Scientist: The target is the VOC domain of human 4-hydroxyphenylpyruvate dioxygenase-like protein: RLCHIAFHVPAGQPLARNLQRLFGFQPLASREVDGWRQLALRSGDAVFLVNEGAGSGEPLYGLDPRHAVPSATNLCFDVADAGAATRELAALGCSVPVPPVRVRDAQGAATYAVVSSPAGILSLTLLER

The starting minibinder is: PSKKEKMEIARKLVEKVLKEEGVYTEDTLNKLVKIFSYLVKYDPKAIDFLILFLEVLLERIQN

The predicted pose of the binder on its target:
């Protein structure tokens, strides 16, 4: 299940403002994480995270800064099997900058992987809990 | 719009993104459409969010 979509932009880039003004997103929260200003925005069931910053740290793929990603944009999916999903996406042409790895976050133990799409237009986080 | 119609909208948006980034090939477009079809199997509602994501991405590229 798609849990959120994350964007990483330079400070001052108007993405969060455009989401609100042009696409009707409502702001939920903001916080500072590892040099990023993370803005959570919602439209219905869709949650977008806009991470604004100077780029001093690794891009954030979600709410947990330990899950660095290689792409400026990221879609996070809850999956039943991160290994299987990674293999399927690799067969469809994705590269695998972060192979499945077991981690612990605020919600407990998880396995996640990060894949990058053809042409690098987005990355995908595959999160198995 | 139907799921099939939404996937066609997504395909056209991906094509625009690839052309604006200067990396378009038919093979790359087809691979991305297959990846999106795969993701929609995990969550059928994801197609609406993927379209919105692509529209936001195009706005970012053009500005």
């Amino acid at each position: 299940r798609l849990c959120h979509i994350a964007f990483h932009v330079p400070a001052g880039q108007p993405l969060a403002r455009n989401l609100q003004r042009l696409f009707g997103f409502q702001p939920l929260a903001s916080r500072e994480v590892d040099g990023w200003r993370q803005l959570a925005l919602r439209s219905g069931d869709a949650v977008f995270l806009v991470n604004e910053g100077a780029g001093s740290g690794e891009p954030l793929y979600g709410l947990d800064p330990r899950h660095a990603v290689p792409s400026a944009t990221n879609l996070c999916f809850d999956v039943a099997d991160a290994g299987a999903a990674t293999r399927e996406l690799a067969a469809l042409g994705c590269s695998v900058p972060v192979p499945p790895v077991r981690v612990r976050d605020a919600q407990g133990a998880a396995t996640y992987a990060v894949v990058s799409s053809p042409a690098g237009i987005l990355s995908l986080t595959l999160l198995e809990r | 719009p139907s799921k099939k119609e939404k996937m066609e909208i997504a395909r056209k948006l991906v094509e625009k993104v690839l052309k604006e980034e200067g990396v378009y090939t038919e093979d790359t477009l087809n691979k991305l459409v297959k990846i999106f079809s795969y993701l929609v199997k995990y969550d059928p509602k994801a197609i609406d969010f993927l379209i919105l994501f692509l529209e936001v991405l195009l706005e970012r590229i053009q500005n």

Colleague: All structures and binding effects here are computed estimates, still needing experimental confirmation.

Scientist: Does the first step, F36Y/Y42E, leave the binder's affinity intact?

Colleague: No, predicted affinity drops sharply. In binder helix 2, Phe36 originally rests on target Leu122, and Tyr42 on target Val79. Added polarity may suit these greasy partners poorly, but the variant has no reliable pose to check. The start remains our reference, the best design so far.

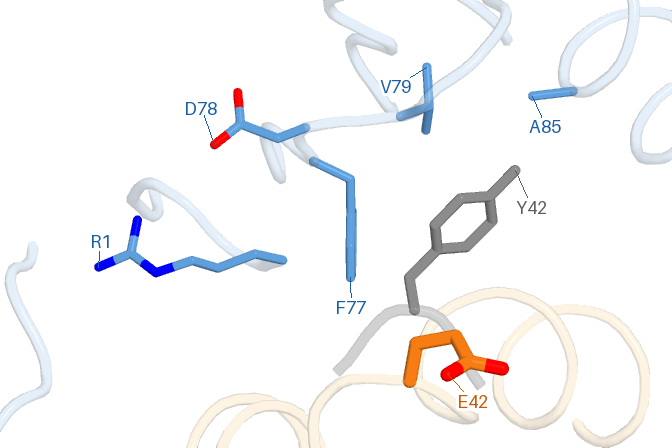
Y42E near target Phe77 and Val79, with the old side chain gray, the new one orange and target residues blue. The close-ups each come from a single predicted structure, whose polar contacts are dashed; some don't hold up in repeat predictions, and the text doesn't count them.

Scientist: Tell me whether T28I/R60Y improves affinity.

Colleague: Yes, predicted affinity improves, making this the reference. Binder residue 28 shifts from target Pro118 to Ala119. In binder helix 3, Arg60 only grazes the surface, whereas Tyr60 lies against target Val9, Gln13, Leu15 and Ser71. A ring plausibly covers this partly polar patch better, though either change could contribute.

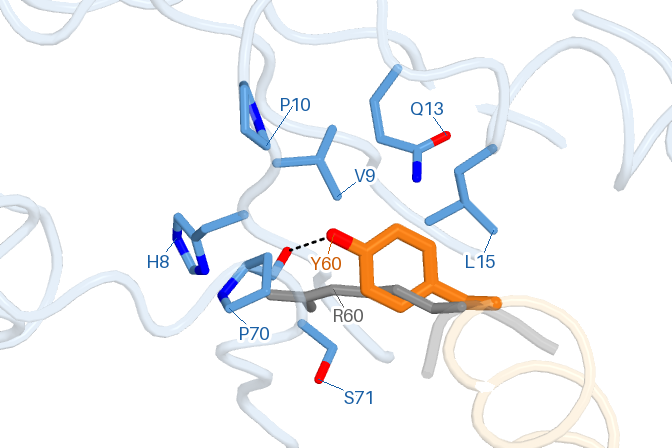
R60Y beside target Val9, Gln13, Leu15 and Ser71.

Scientist: Is K34N/V56W a gain or a loss for binding?

Colleague: A predicted loss. Binder residue 34 skims target Leu92 either way. Val56, in binder helix 3, nestles among target Phe7, Leu19, Phe23 and Phe48, while tryptophan trades them for Leu15. It is probably too bulky for that pocket.

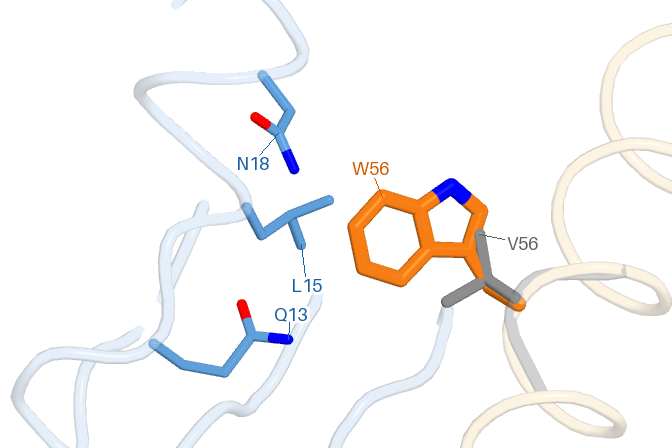
V56W near target Gln13, Leu15 and Asn18, with the old binder overlaid on the new pose.

Scientist: Does Y42I/L57W preserve affinity?

Colleague: Computed affinity actually increases, and this becomes the reference. Binder Leu57 hardly reaches target Phe7, but Trp57 spans target Phe7, Thr73, Ile121 and Leu122. That broad, mostly nonpolar contact seems to outweigh binder residue 42 losing its packing on target Val79 and its hydrogen bond to the Ala80 backbone.

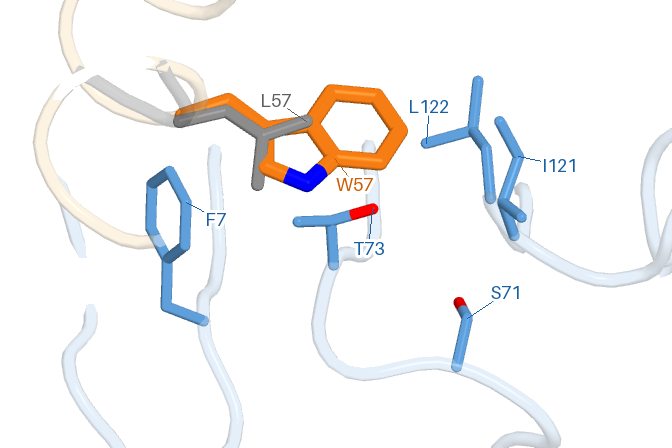
L57W with target Phe7, Thr73, Ile121 and Leu122.

Scientist: Does L32F/K34N improve affinity?

Colleague: No, predicted affinity is about steady, so the reference stays. In binder helix 2, Phe32 engages target Ser117, Pro118, Ile121 and Leu122, a loop that leucine only brushes, and binder residue 34 remains peripheral. However, binder Ile28 and Ile35 lose contacts, which may cancel the benefit.

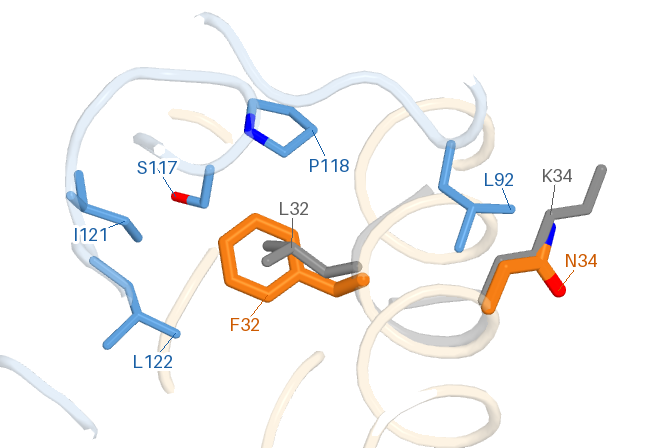
L32F/K34N with target Leu92, Pro118, Ile121 and Leu122.

Scientist: In your view, is K31V/Y38H a gain or a loss?

Colleague: A loss, as modelled. In binder helix 2, residue 31 keeps touching target Pro118. Histidine retains tyrosine's target partners Glu88, Leu89 and Leu92, adding a hydrogen bond to Glu88. Binder Ile35 loses both leucines, though, and perhaps the new bond cannot repay thinner hydrophobic packing.

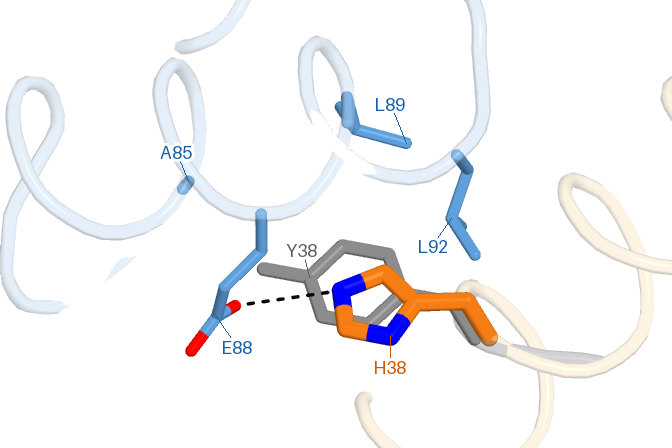
Y38H against target Glu88, Leu89 and Leu92.

Scientist: Is affinity intact after Y38W/Y60Q?

Colleague: No, it is expected to drop. Binder Trp38 keeps tyrosine's partners, adds target Ala85 and hydrogen-bonds to Glu88. But binder Gln60 holds only target Leu15, giving up Val9 and Gln13, and binder Ala46 and Leu50 also lose contacts. The cost may lie along helix 3.

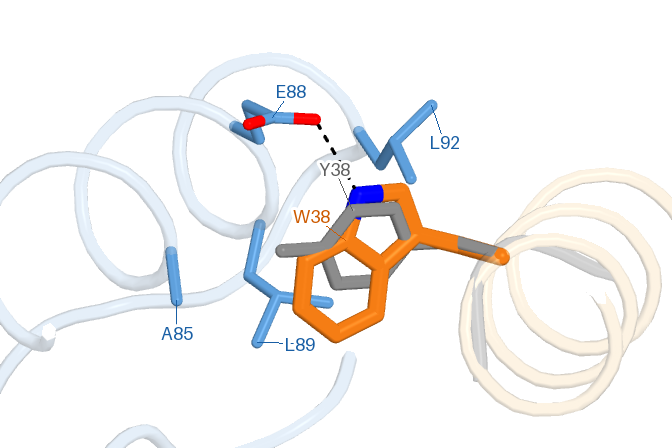
Y38W against target Ala85, Glu88, Leu89 and Leu92.

Scientist: Tell me whether L32F/E59F raises affinity.

Colleague: Yes, computed affinity improves, and both changes enter the reference. Binder Phe32 again covers the target loop around Pro118. In binder helix 3, Phe59 keeps glutamate's target partners Leu22 and Phe23 and adds Leu15 and Asn18. A ring should suit this leucine-rich helix better than a charge. Since L32F makes little difference alongside K34N, E59F is the likelier contributor, though it is never tested alone.

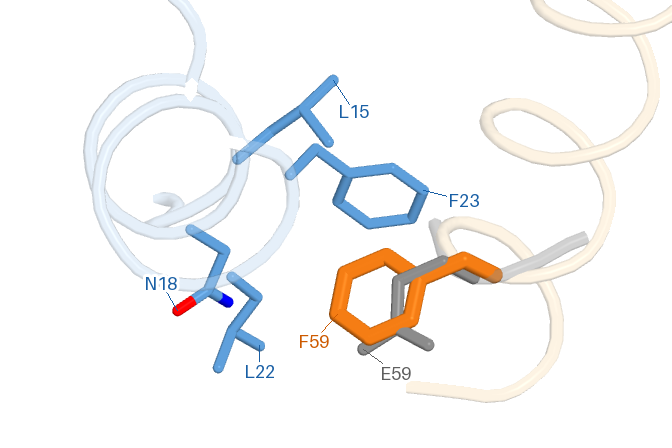
E59F beside target Leu15, Asn18, Leu22 and Phe23.

Scientist: Would you call V23L/Y60T a gain or a loss?

Colleague: Seemingly a loss, by the predictions. Binder Leu23, in a loop, keeps target Ala119 and adds Ile121. Yet binder Thr60 scarcely meets the target, where tyrosine covers Phe7, Val9, Gln13 and Leu15. Threonine is probably too short.

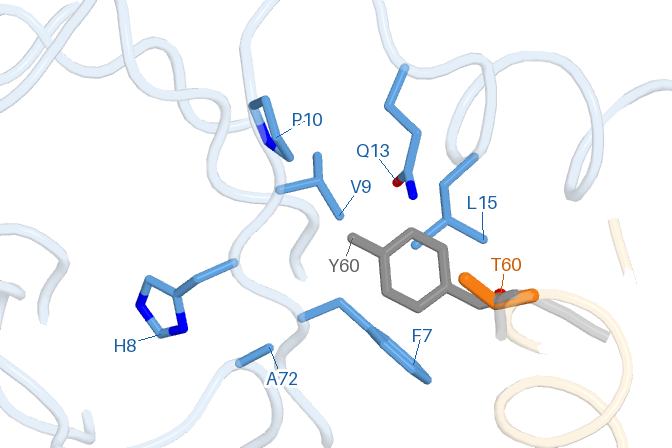
Y60T near target Phe7, Val9, Gln13 and Leu15.

Scientist: Does V56M/F59I leave affinity intact?

Colleague: No, modelled affinity falls steeply. Binder Met56 keeps target Phe7 and picks up Leu15, but abandons Leu19, Phe23 and Phe48. Binder Ile59 has no lasting hold on the helix that phenylalanine covers. Both replacements are hydrophobic, so shape apparently matters too.

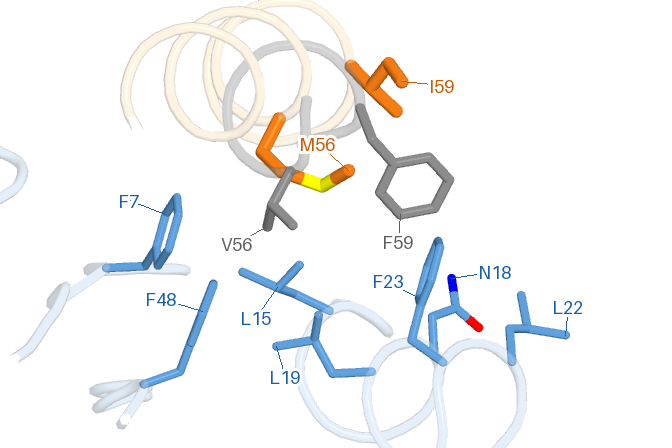
V56M/F59I with target Phe7, Leu15, Leu19, Leu22, Phe23 and Phe48.

Scientist: Does Y60E/I61L improve binding?

Colleague: No, predicted affinity drops. Binder Glu60 hydrogen-bonds to target Gln13 but forfeits tyrosine's packing, while binder residue 61 makes no stable contact either way. Binder Trp57 and Phe59 also lose contacts, suggesting that the tyrosine helps seat its neighbours.

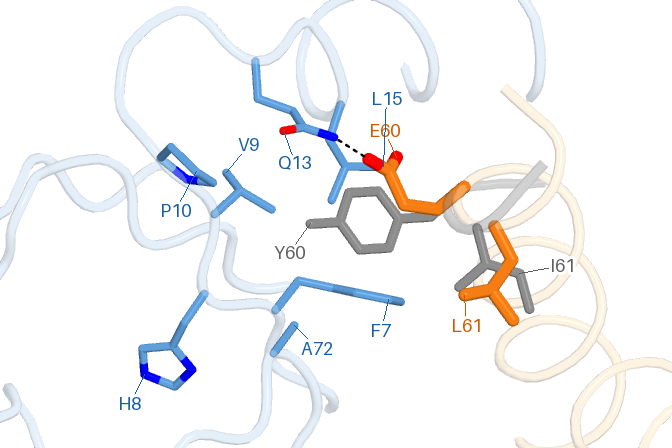
Y60E/I61L with target Phe7, Val9, Gln13 and Leu15.

Scientist: Is S37K/F49P/I61L a gain or a loss?

Colleague: A computed gain, and the new reference. Binder residues 37 and 61 have no consistent target partner before or after. Pro49, early in binder helix 3, keeps phenylalanine's contacts with target Leu2 and Ala46 but drops Asp45. Proline is often tolerated near a helix's start, but the contacts don't explain the gain.

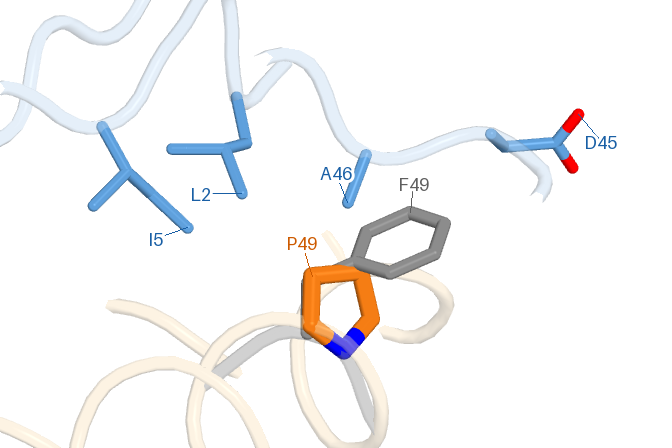
F49P near target Leu2, Asp45 and Ala46.

Scientist: Does affinity hold with F36I/P49A/F53Y?

Colleague: No, it is predicted to drop. Binder Ile36 loses target Leu122, and binder Ala49 only skims target Leu2, Ile5 and Ala46. Binder Tyr53 keeps phenylalanine's target partners Ile5, Phe7, Thr73, Leu75 and Leu122, adding a hydrogen bond to Thr73. That bond apparently cannot offset the lost packing.

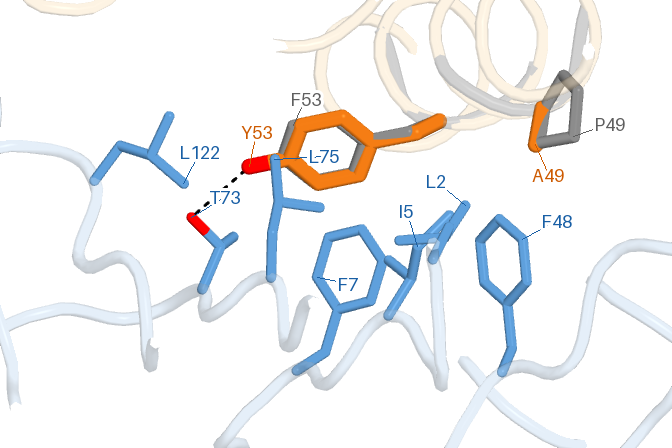
P49A/F53Y with target Leu2, Ile5, Phe7, Thr73 and Leu75.

Scientist: Tell me whether D43W/F53Y/Y60F improves affinity.

Colleague: No, predicted affinity drops a long way. In a binder loop, Trp43 touches target Arg1 and Leu2 but lacks aspartate's hydrogen bond to the Leu2 backbone. Binder Tyr53 trades target Thr73 and Leu122 for Ala72, and binder Phe60 leaves target Val9 and Leu15 for Pro70 and Ser71. Helix 3 seems to shift, and no single change can be blamed.

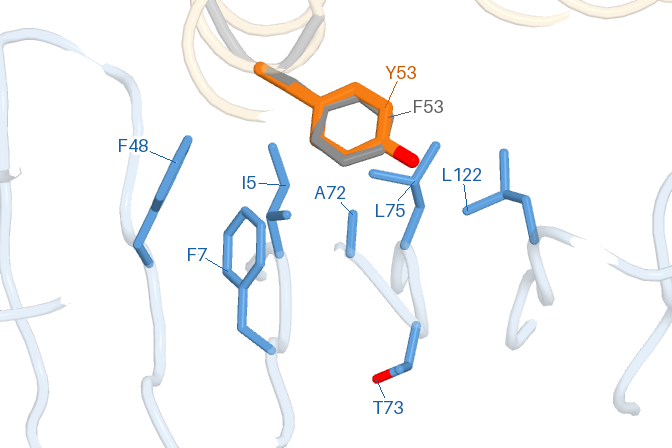
F53Y among target Ile5, Phe7, Ala72 and Leu75.

Scientist: Which design ranks best overall?

Colleague: The reference carrying T28I/L32F/S37K/Y42I/F49P/L57W/E59F/R60Y/I61L. It is predicted to bind far better than the start, with a confidently modelled interface: PSKKEKMEIARKLVEKVLKEEGVYTEDILNKFVKIFKYLVKIDPKAIDPLILFLEVWLFYLQN

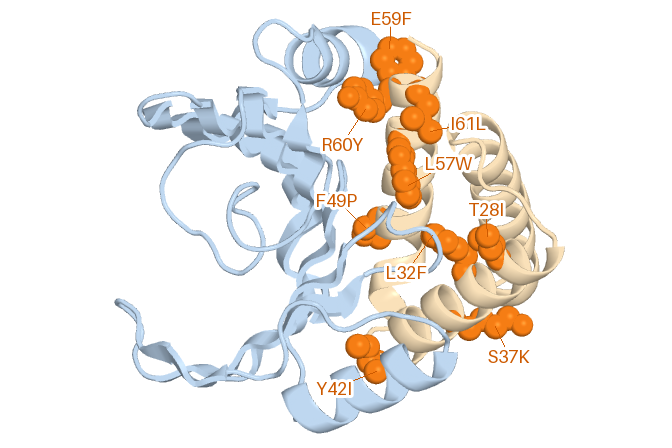
The final complex, with the target pale blue, the binder pale orange and side chains that differ from the start as orange spheres.

Scientist: So what does this target want from a binder?

Colleague: The predictions favor a broad hydrophobic face built from two helices. On binder helix 3, they favor Phe53 against the target's strands, compact Val56 in the pocket, large Trp57 beside it, Phe59 on the target's leucine-rich helix and Tyr60 over the partly polar patch. On binder helix 2, Phe32, Ile35 and Phe36 cover the target loop from Pro118 to Leu122, while binder Tyr38 lies on target Leu89 and Leu92. Between the helices, binder Asp43 hydrogen-bonds to the target backbone.

They disfavor variants that enlarge binder Val56, replace Tyr60, Tyr38 or Phe36, put tyrosine at 53 or swap the ring at 59 for isoleucine. Added hydrogen bonds do not rescue variants that lose packing. Because every step combines changes, these preferences for individual positions remain inferences.